# Designing a Minibinder Against Acyl Carrier Protein

The target is acyl carrier protein, possibly one domain of it.

Target sequence: MDELKQIFSSVTGMKVEDINDNISRDNNDDVWDSFAHLMLISEIEDKLKIKFTMEEVEGIRNFKQLNDIAAKKRG

Starting binder sequence: MRAEQLRDALRYLVRLFRREGLAPDDIEADFEFRPDDDFASLARDLVYLVRTFQGTDDPSIRLLVFDFAHDFAKYQPRLRRRQ

Every structure and every statement about binding below is computed from a modelled interface, not measured.

## The surface around Phe35 and Leu38

The starting design is the first template, the running best against which each candidate is compared. The first candidate has one replacement, leucine in place of Phe68. This residue sits on the binder's helix 3, where its aromatic ring packs against the target's Phe35 and Leu38. Carrying leucine here, the binder is predicted to bind better than the template, and it becomes the new template. Leu68 keeps both contacts and adds one with the target's Ser34. The smaller, still greasy side chain probably suits this surface better.

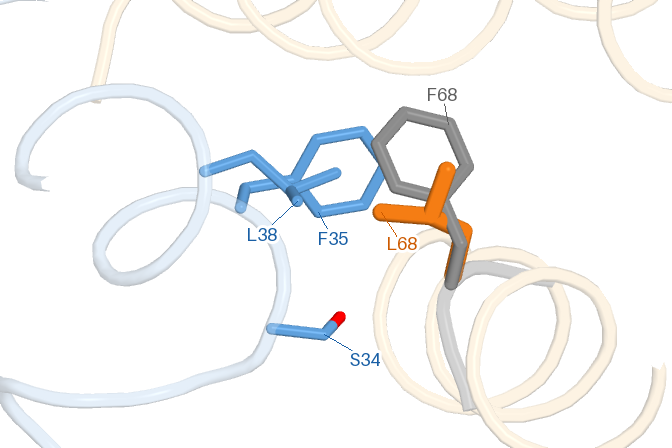
Leucine in place of Phe68, with the target's Ser34, Phe35 and Leu38; the old side chain is gray, the new one orange and the target blue. Here and below, any dashes link polar atoms that lie close in one sampled model; some don't hold up in repeat predictions, and the text doesn't count them.

The next candidate combines methionine in place of Ala9, tyrosine in place of Glu20 and phenylalanine in place of Tyr75. In the template, Ala9 packs on the target's Phe35 and Leu38. Glu20 lies against Thr53 and Met54 and hydrogen-bonds to the backbone of Met54, while Tyr75 hydrogen-bonds to Asp33 and packs on Asp33 and Phe35. The set is classed, by prediction, as strongly affinity-reducing, and the template stays. The model gives no reliable placement for the new side chains. Phenylalanine cannot make tyrosine's hydrogen bond to Asp33, which may contribute, but the three effects cannot be separated.

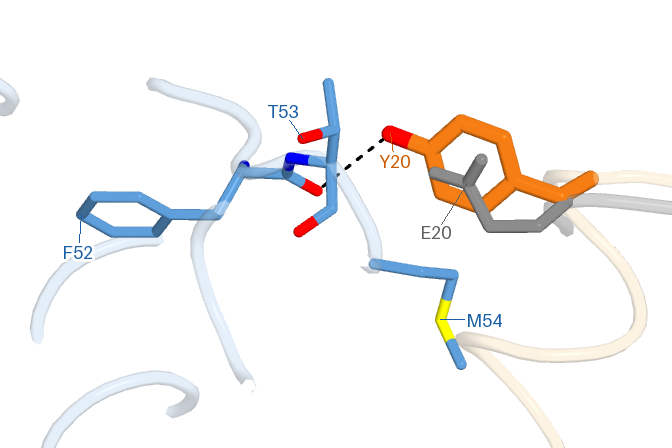
Tyrosine in place of Glu20, near the target's Phe52, Thr53 and Met54.

Four replacements come together in the following candidate: glutamate for Leu13, aspartate for Glu20, glutamate for Asp67 and asparagine for Asp71. Leu13 packs on the target's Leu38, and Glu20 makes the Thr53 and Met54 contacts already described. Asp67 hydrogen-bonds to Ser34 through its own backbone. The side chain of Asp71 hydrogen-bonds to Ser34 and to that residue's backbone, though it lies close to the like-charged Asp33. In this binder, the set is predicted to reduce binding severely, so the template is unchanged. No dependable pose shows the new contacts. One likely burden is the charge of Glu13 where a greasy side chain met Leu38.

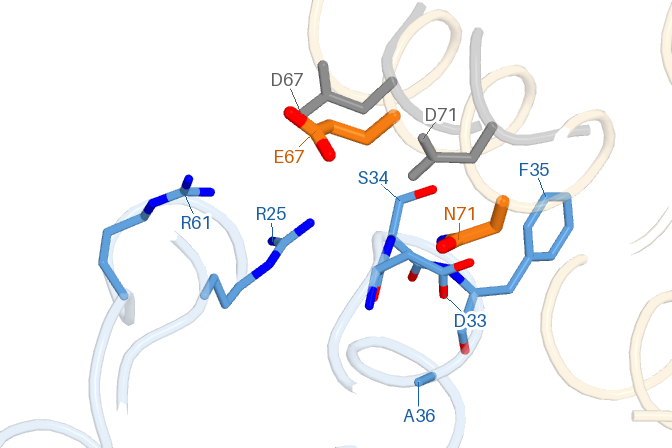
Asparagine in place of Asp71 and glutamate in place of Asp67, laid onto the earlier design's pose near the target's Asp33, Ser34 and Phe35.

## The Met54 patch and its acidic edge

Here arginine replaces Leu16, asparagine replaces Phe72 and phenylalanine replaces Lys74. Leu16, on helix 1, packs on the target's Met54 and Val57. Phe72 packs on Phe35, and Lys74 forms a salt bridge with Asp33. Together the replacements seem, in the model's estimate, to diminish affinity greatly; the template is kept. Their new contacts cannot be read with confidence. The set puts polar groups where greasy ones packed and removes a positive charge facing Asp33, a plausible joint cause.

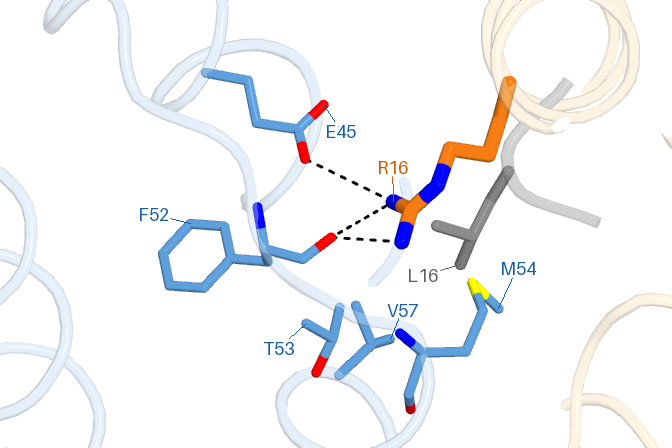
Arginine in place of Leu16, with the target's Met54 and Val57 among the residues drawn.

Leu16 changes again in the next candidate, to histidine, alongside aspartate in place of Ser60. Ser60, on helix 3, packs on the target's Met54 and Glu58. The predicted change in binding is a large decrease, and the template remains. Again, no trustworthy pose is available for the new side chains. Asp60 would bring a negative charge towards Glu58, and histidine is more polar than leucine; either could hurt.

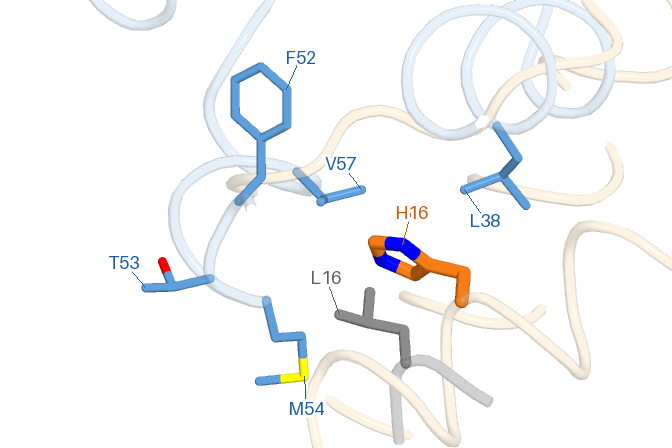
Histidine in place of Leu16, laid onto the earlier design's pose near the target's Met54 and Val57.

Another candidate carries phenylalanine in place of Leu6, glycine in place of Glu20 and valine in place of Leu68. Leu6 packs on the target's Phe35; Glu20 and Leu68 make the contacts given above. When the three are introduced, the complex is predicted to be far weaker, and the template stands. Phe6 still meets Phe35, but Gly20 hardly reaches Met54 and Val68 keeps only Phe35, losing Ser34 and Leu38. Elsewhere, Leu10 gains contact with Phe35 and Lys74 loses its packing on Asp33. The smaller side chains at 20 and 68 probably leave the target less well covered.

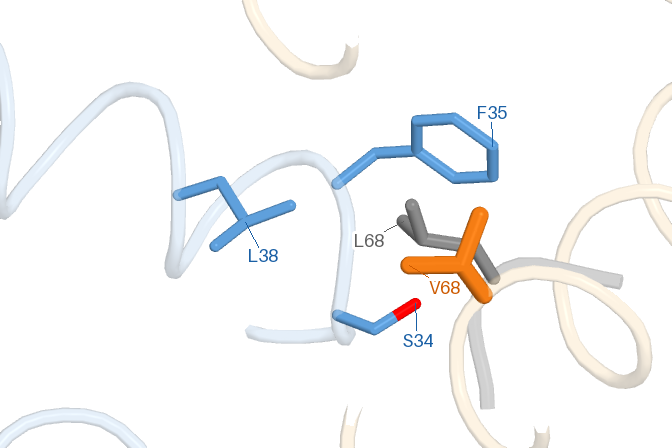
Valine in place of Leu68, near the target's Ser34, Phe35 and Leu38.

Three replacements follow: leucine for Phe17, serine for Asp58 and methionine for Leu64. Phe17 packs on the target's Met54, Asp58 only grazes it, and Leu64 packs on Glu58. Carrying this set, the binder is predicted to bind better than the template, and all three are carried forward. Leu17 and Ser58 touch Met54 only lightly, while Met64 still packs on Glu58. Leu10 gains contact with Phe35, and Leu63 loses Glu58. Removing the negative charge of Asp58, near the target's Glu55, may help, though no single replacement can be credited.

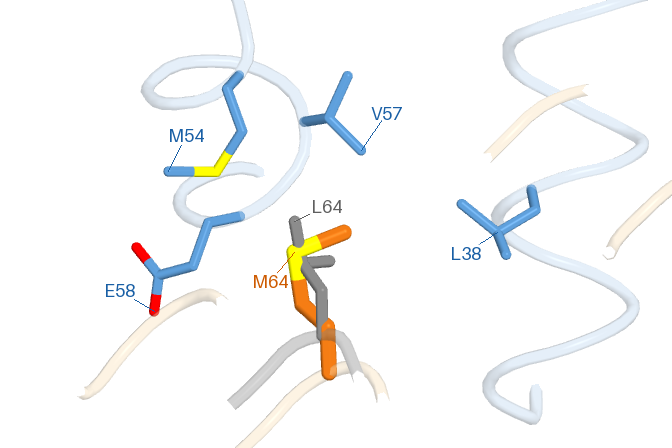
Methionine in place of Leu64, with the target's Leu38, Met54, Val57 and Glu58.

## Position 68 and its neighbours

On this template, phenylalanine in place of Leu68 is tried alone, reversing the first replacement. Leu68 packs on the target's Ser34, Phe35 and Leu38. The predicted class is strongly affinity-reducing, and leucine is retained. Phe68 touches the same three residues, but Ala9 loses Leu38, and Lys74 loses its packing on Asp33 and its hydrogen bond to the backbone of Asp30. The larger ring probably disturbs its surroundings.

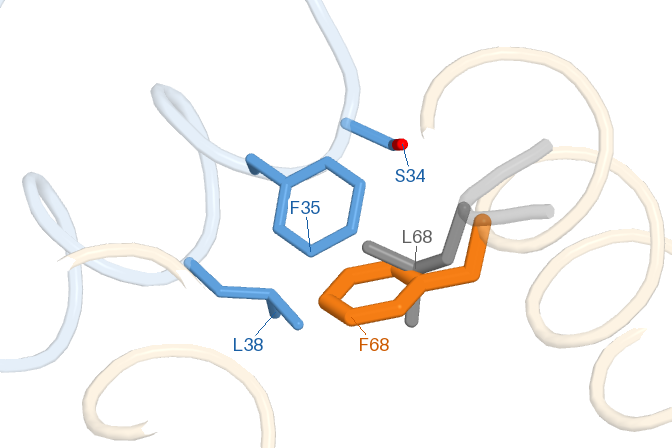
Phenylalanine in place of Leu68, near the target's Ser34, Phe35 and Leu38.

The same phenylalanine for Leu68 returns with glutamine in place of Leu6, the residue packed on the target's Phe35. In this binder, the pair is predicted to reduce binding severely, and the template holds. Gln6 still meets Phe35, and Phe68 keeps its three contacts, but Met1 loses Met39 and Leu10 loses Phe35. Phe68 is already predicted to be harmful alone; a polar glutamine against an aromatic ring is unlikely to offset that.

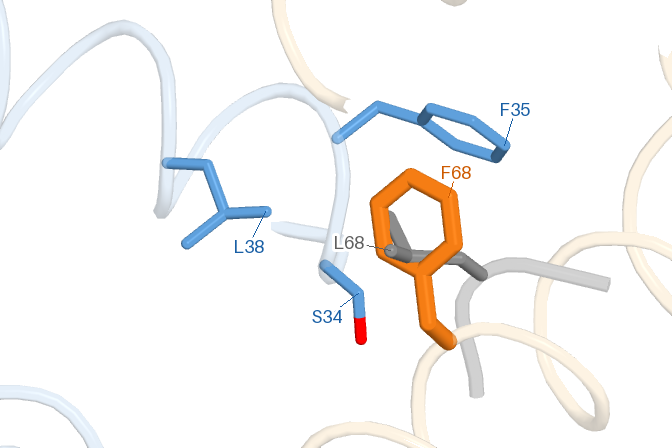
Phenylalanine in place of Leu68, in the candidate that also carries glutamine at 6, with the target's Ser34, Phe35 and Leu38.

## The contacts of Glu20

Now leucine replaces Ala9, histidine replaces Glu20 and lysine replaces Met64. Ala9 packs on the target's Phe35, Leu38 and Met39, Glu20 holds Thr53 and Met54, and Met64 packs on Glu58. The set seems, by prediction, to diminish affinity greatly, and the template is kept. With no confident placement of the new side chains, the contacts cannot explain which replacement matters.

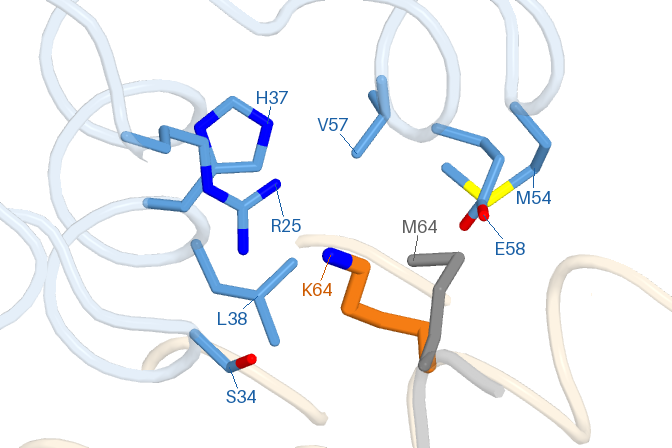
Lysine in place of Met64, with the target's Met54, Val57 and Glu58 among the residues drawn.

Lysine in place of Glu20 is next, by itself. The glutamate packs on the target's Thr53 and Met54 and hydrogen-bonds to the backbone of Met54. The predicted change in binding is a decrease, so glutamate stays. Lys20 forms a salt bridge with Glu55 and still packs on Met54, but it gives up Thr53 and the backbone hydrogen bond. The new charge pairing apparently does not repay those losses.

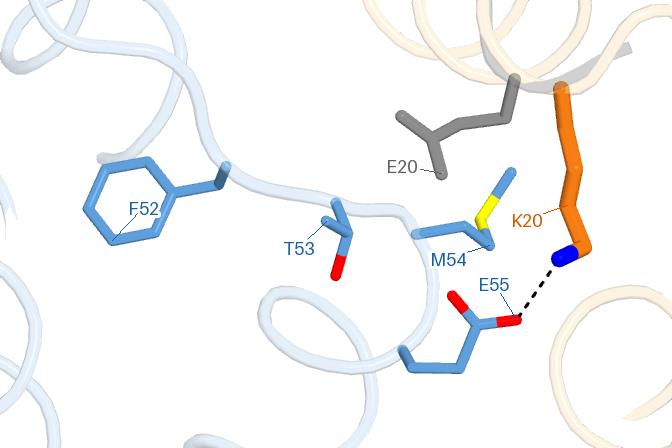
Lysine in place of Glu20, with the target's Phe52, Thr53, Met54 and Glu55.

## From Met39 to Glu45

The next candidate has glutamine in place of Met1 and leucine in place of Tyr12. Met1 packs on the target's Phe35, Ala36 and Met39. Tyr12 packs on Leu38, Ile41, Ser42 and Glu45, and hydrogen-bonds to Glu45. When both are introduced, the complex is predicted to be far weaker, and the template survives. Gln1 finds no steady partner; Leu12 reaches only Met39 and Ser42. The loss of contact at both positions is a likely cause, but its shares are unknown.

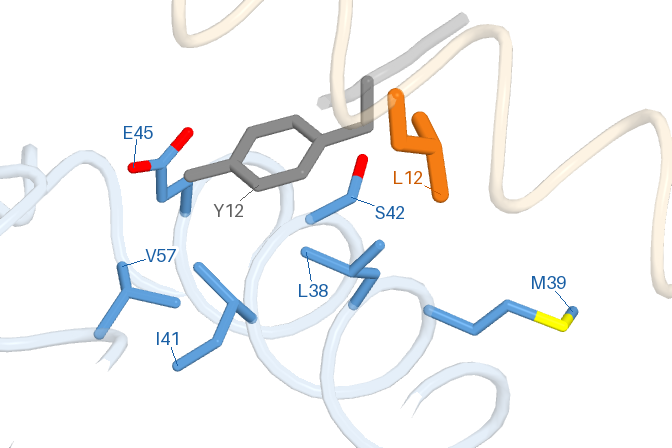
Leucine in place of Tyr12, with the target's Leu38, Met39, Ile41, Ser42, Glu45 and Val57.

Valine in place of Leu22 and tyrosine in place of Phe72 come together here. Leu22 packs on the target's Met54, and Phe72 on Phe35. Carrying them, the binder is predicted to bind worse than the template, which is retained. Val22 scarcely reaches Met54, whereas Tyr72 still packs on Phe35. The shorter valine may cover Met54 too thinly, although tyrosine's effect is not isolated.

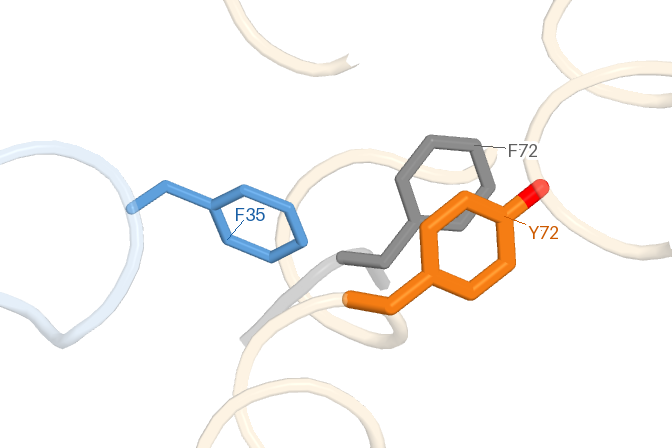
Tyrosine in place of Phe72, against the target's Phe35.

Another set puts phenylalanine in place of Leu17, tyrosine in place of Glu20 and isoleucine in place of Leu68. Leu17 only brushes the target's Met54, while Glu20 and Leu68 make their established contacts. The predicted class is affinity-reducing, and the template is unchanged. Phe17 now packs on Met54, Tyr20 hydrogen-bonds to the backbone of Phe52 while still packing on Thr53 and Met54, and Ile68 keeps all its partners. Only Met1's contact with Met39 disappears, so the contacts do not account for the result.

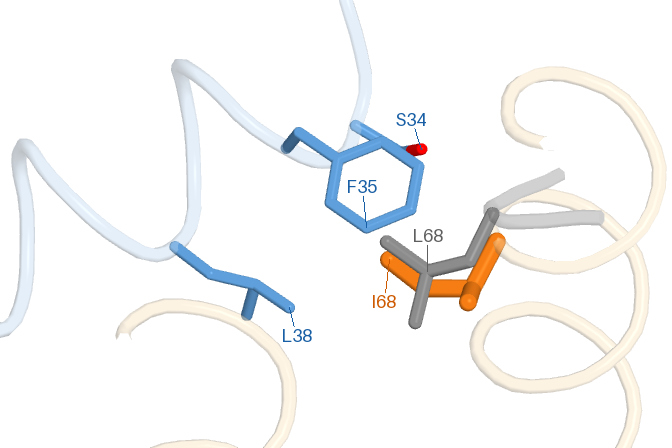
Isoleucine in place of Leu68, near the target's Ser34, Phe35 and Leu38.

## The helix faces near Ser34 and Met39

Asparagine in place of Ala3 is paired with alanine in place of Asp67. Ala3 has no steady contact, and Asp67 hydrogen-bonds to the target's Ser34 through its backbone. In this binder, the pair is predicted to boost binding, and both are carried forward. Asn3 still touches nothing steadily, and Ala67 preserves the backbone hydrogen bond. Losing a negative charge beside an acidic target may help, though the pair is not separated.

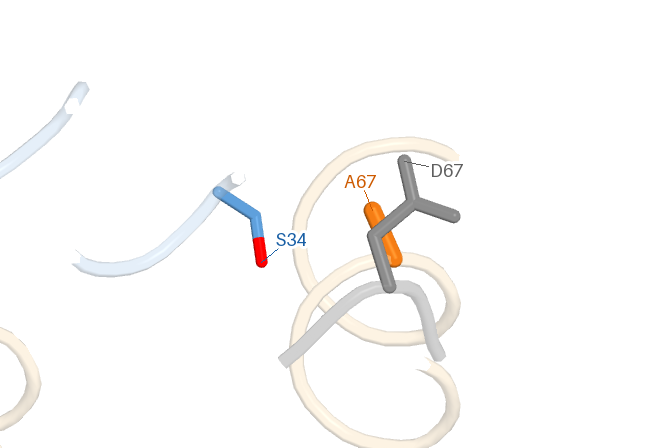
Alanine in place of Asp67, beside the target's Ser34.

Methionine then replaces Gln5, glycine replaces Asp8, arginine replaces Ala9 and threonine replaces Ala67. Gln5 grazes the target's Met39, Asp8 packs on it, Ala9 packs on Phe35, Leu38 and Met39, and Ala67 makes its backbone bond to Ser34. The set seems, in the prediction, to diminish affinity greatly, and the template stays. The binder adopts a different pose: Arg9 forms a salt bridge with Asp33 and Thr67 packs on Ser34, Phe35 and Leu38, but Met5 and Gly8 lack steady contacts. Glycine, having no side chain, probably leaves Met39 less covered.

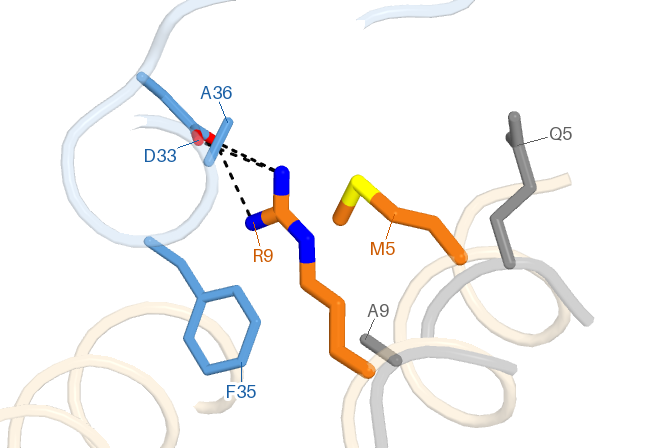
Arginine in place of Ala9 and methionine in place of Gln5, with the old binder laid onto the new pose near the target's Asp33, Phe35 and Ala36.

Leucine in place of Ala9 is now tested alone. The alanine packs on the target's Phe35, Leu38 and Met39. The predicted change in binding is a decrease, and alanine is kept. Leu9 touches the same residues, but Leu10 loses Phe35, Leu16 loses Val57 and Ile61 loses Met54. The added bulk probably costs more at its neighbours than it gains.

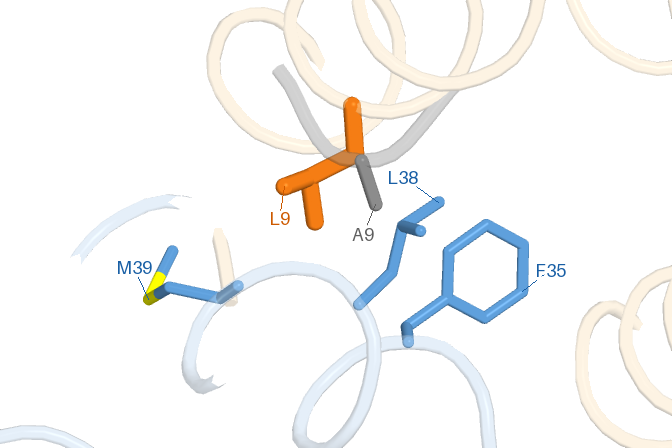
Leucine in place of Ala9, with the target's Phe35, Leu38 and Met39.

Four replacements make up the next candidate: glutamine for Asp8, isoleucine for Tyr12, leucine for Ala23 and valine for Ile61. Asp8 packs on the target's Met39, Tyr12 makes its Leu38-to-Glu45 contacts, Ala23 has no steady partner and Ile61 packs on Met54. When they are introduced, the complex is predicted to be tighter, and all four join the template. Gln8 still packs on Met39; Ile12 packs on Leu38, Met39 and Ser42 without tyrosine's hydrogen bond. Leu23 remains without steady contact, and Val61 just grazes Met54. Removing the charge of Asp8 while keeping its contact may help, but the credit is shared.

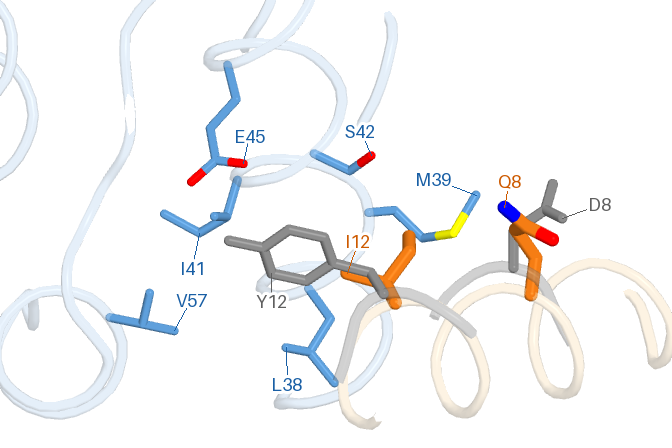
Isoleucine in place of Tyr12 and glutamine in place of Asp8, with the target's Leu38, Met39, Ser42 and Glu45 among the residues drawn.

Isoleucine in place of Gln8, isoleucine in place of Leu17 and histidine in place of Phe72 are introduced together. These residues pack on the target's Met39, Met54 and Phe35 respectively. Carrying all three, the binder is predicted to bind far worse than the template, which is kept. Each new side chain only skims its old partner, Met1 loses Phe35 and Ala36, and Ala9 loses Met39. Weaker packing at several points is the likely reason.

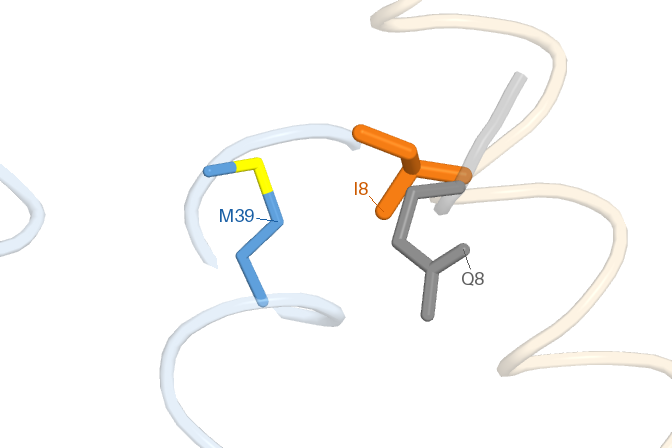
Isoleucine in place of Gln8, near the target's Met39.

## The complete interface

The best design overall is the template carrying Gln8, Ile12, Leu23 and Val61 with the earlier accepted replacements. It is predicted to bind far better than the starting design.

Final binder sequence: MRNEQLRQALRILVRLLRREGLLPDDIEADFEFRPDDDFASLARDLVYLVRTFQGTDSPSVRLMVFALAHDFAKYQPRLRRRQ

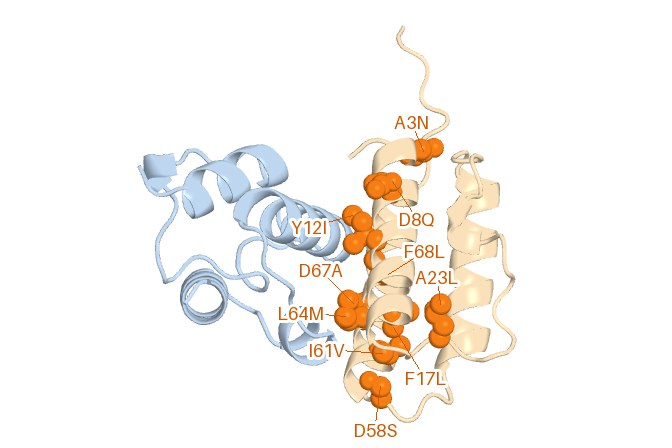
The whole final complex, with the target pale blue, the binder pale orange and side chains that differ from the start shown as orange spheres.

## What this target wants from a binder

The predictions favor a greasy core with polar contacts at its edges. Against the target's Phe35 and Leu38, position 68 favors leucine: phenylalanine is worse alone, and valine and isoleucine appear only in losing sets. Position 9 favors small alanine over leucine; methionine and arginine also fail, but in company. Phe72 is best left aromatic and greasy, with the caution that none of its replacements is tested alone.

Around Met54, leucines at 16, 17 and 22 and methionine at 64 fit the best design. Polar replacements at 16 occur only in losing sets. Position 12 tolerates isoleucine within a winning set, so tyrosine's hydrogen bond is not indispensable.

At the edges, Glu20 is favored for its contacts with Thr53 and Met54; lysine's salt bridge does not replace them. Lys74 pairs with Asp33, Arg19 with Glu45, and Asp71 and Tyr75 add hydrogen bonds. The predictions advise against polar groups in the greasy core, extra bulk at position 9 and, more tentatively, needless negative charge near this acidic surface.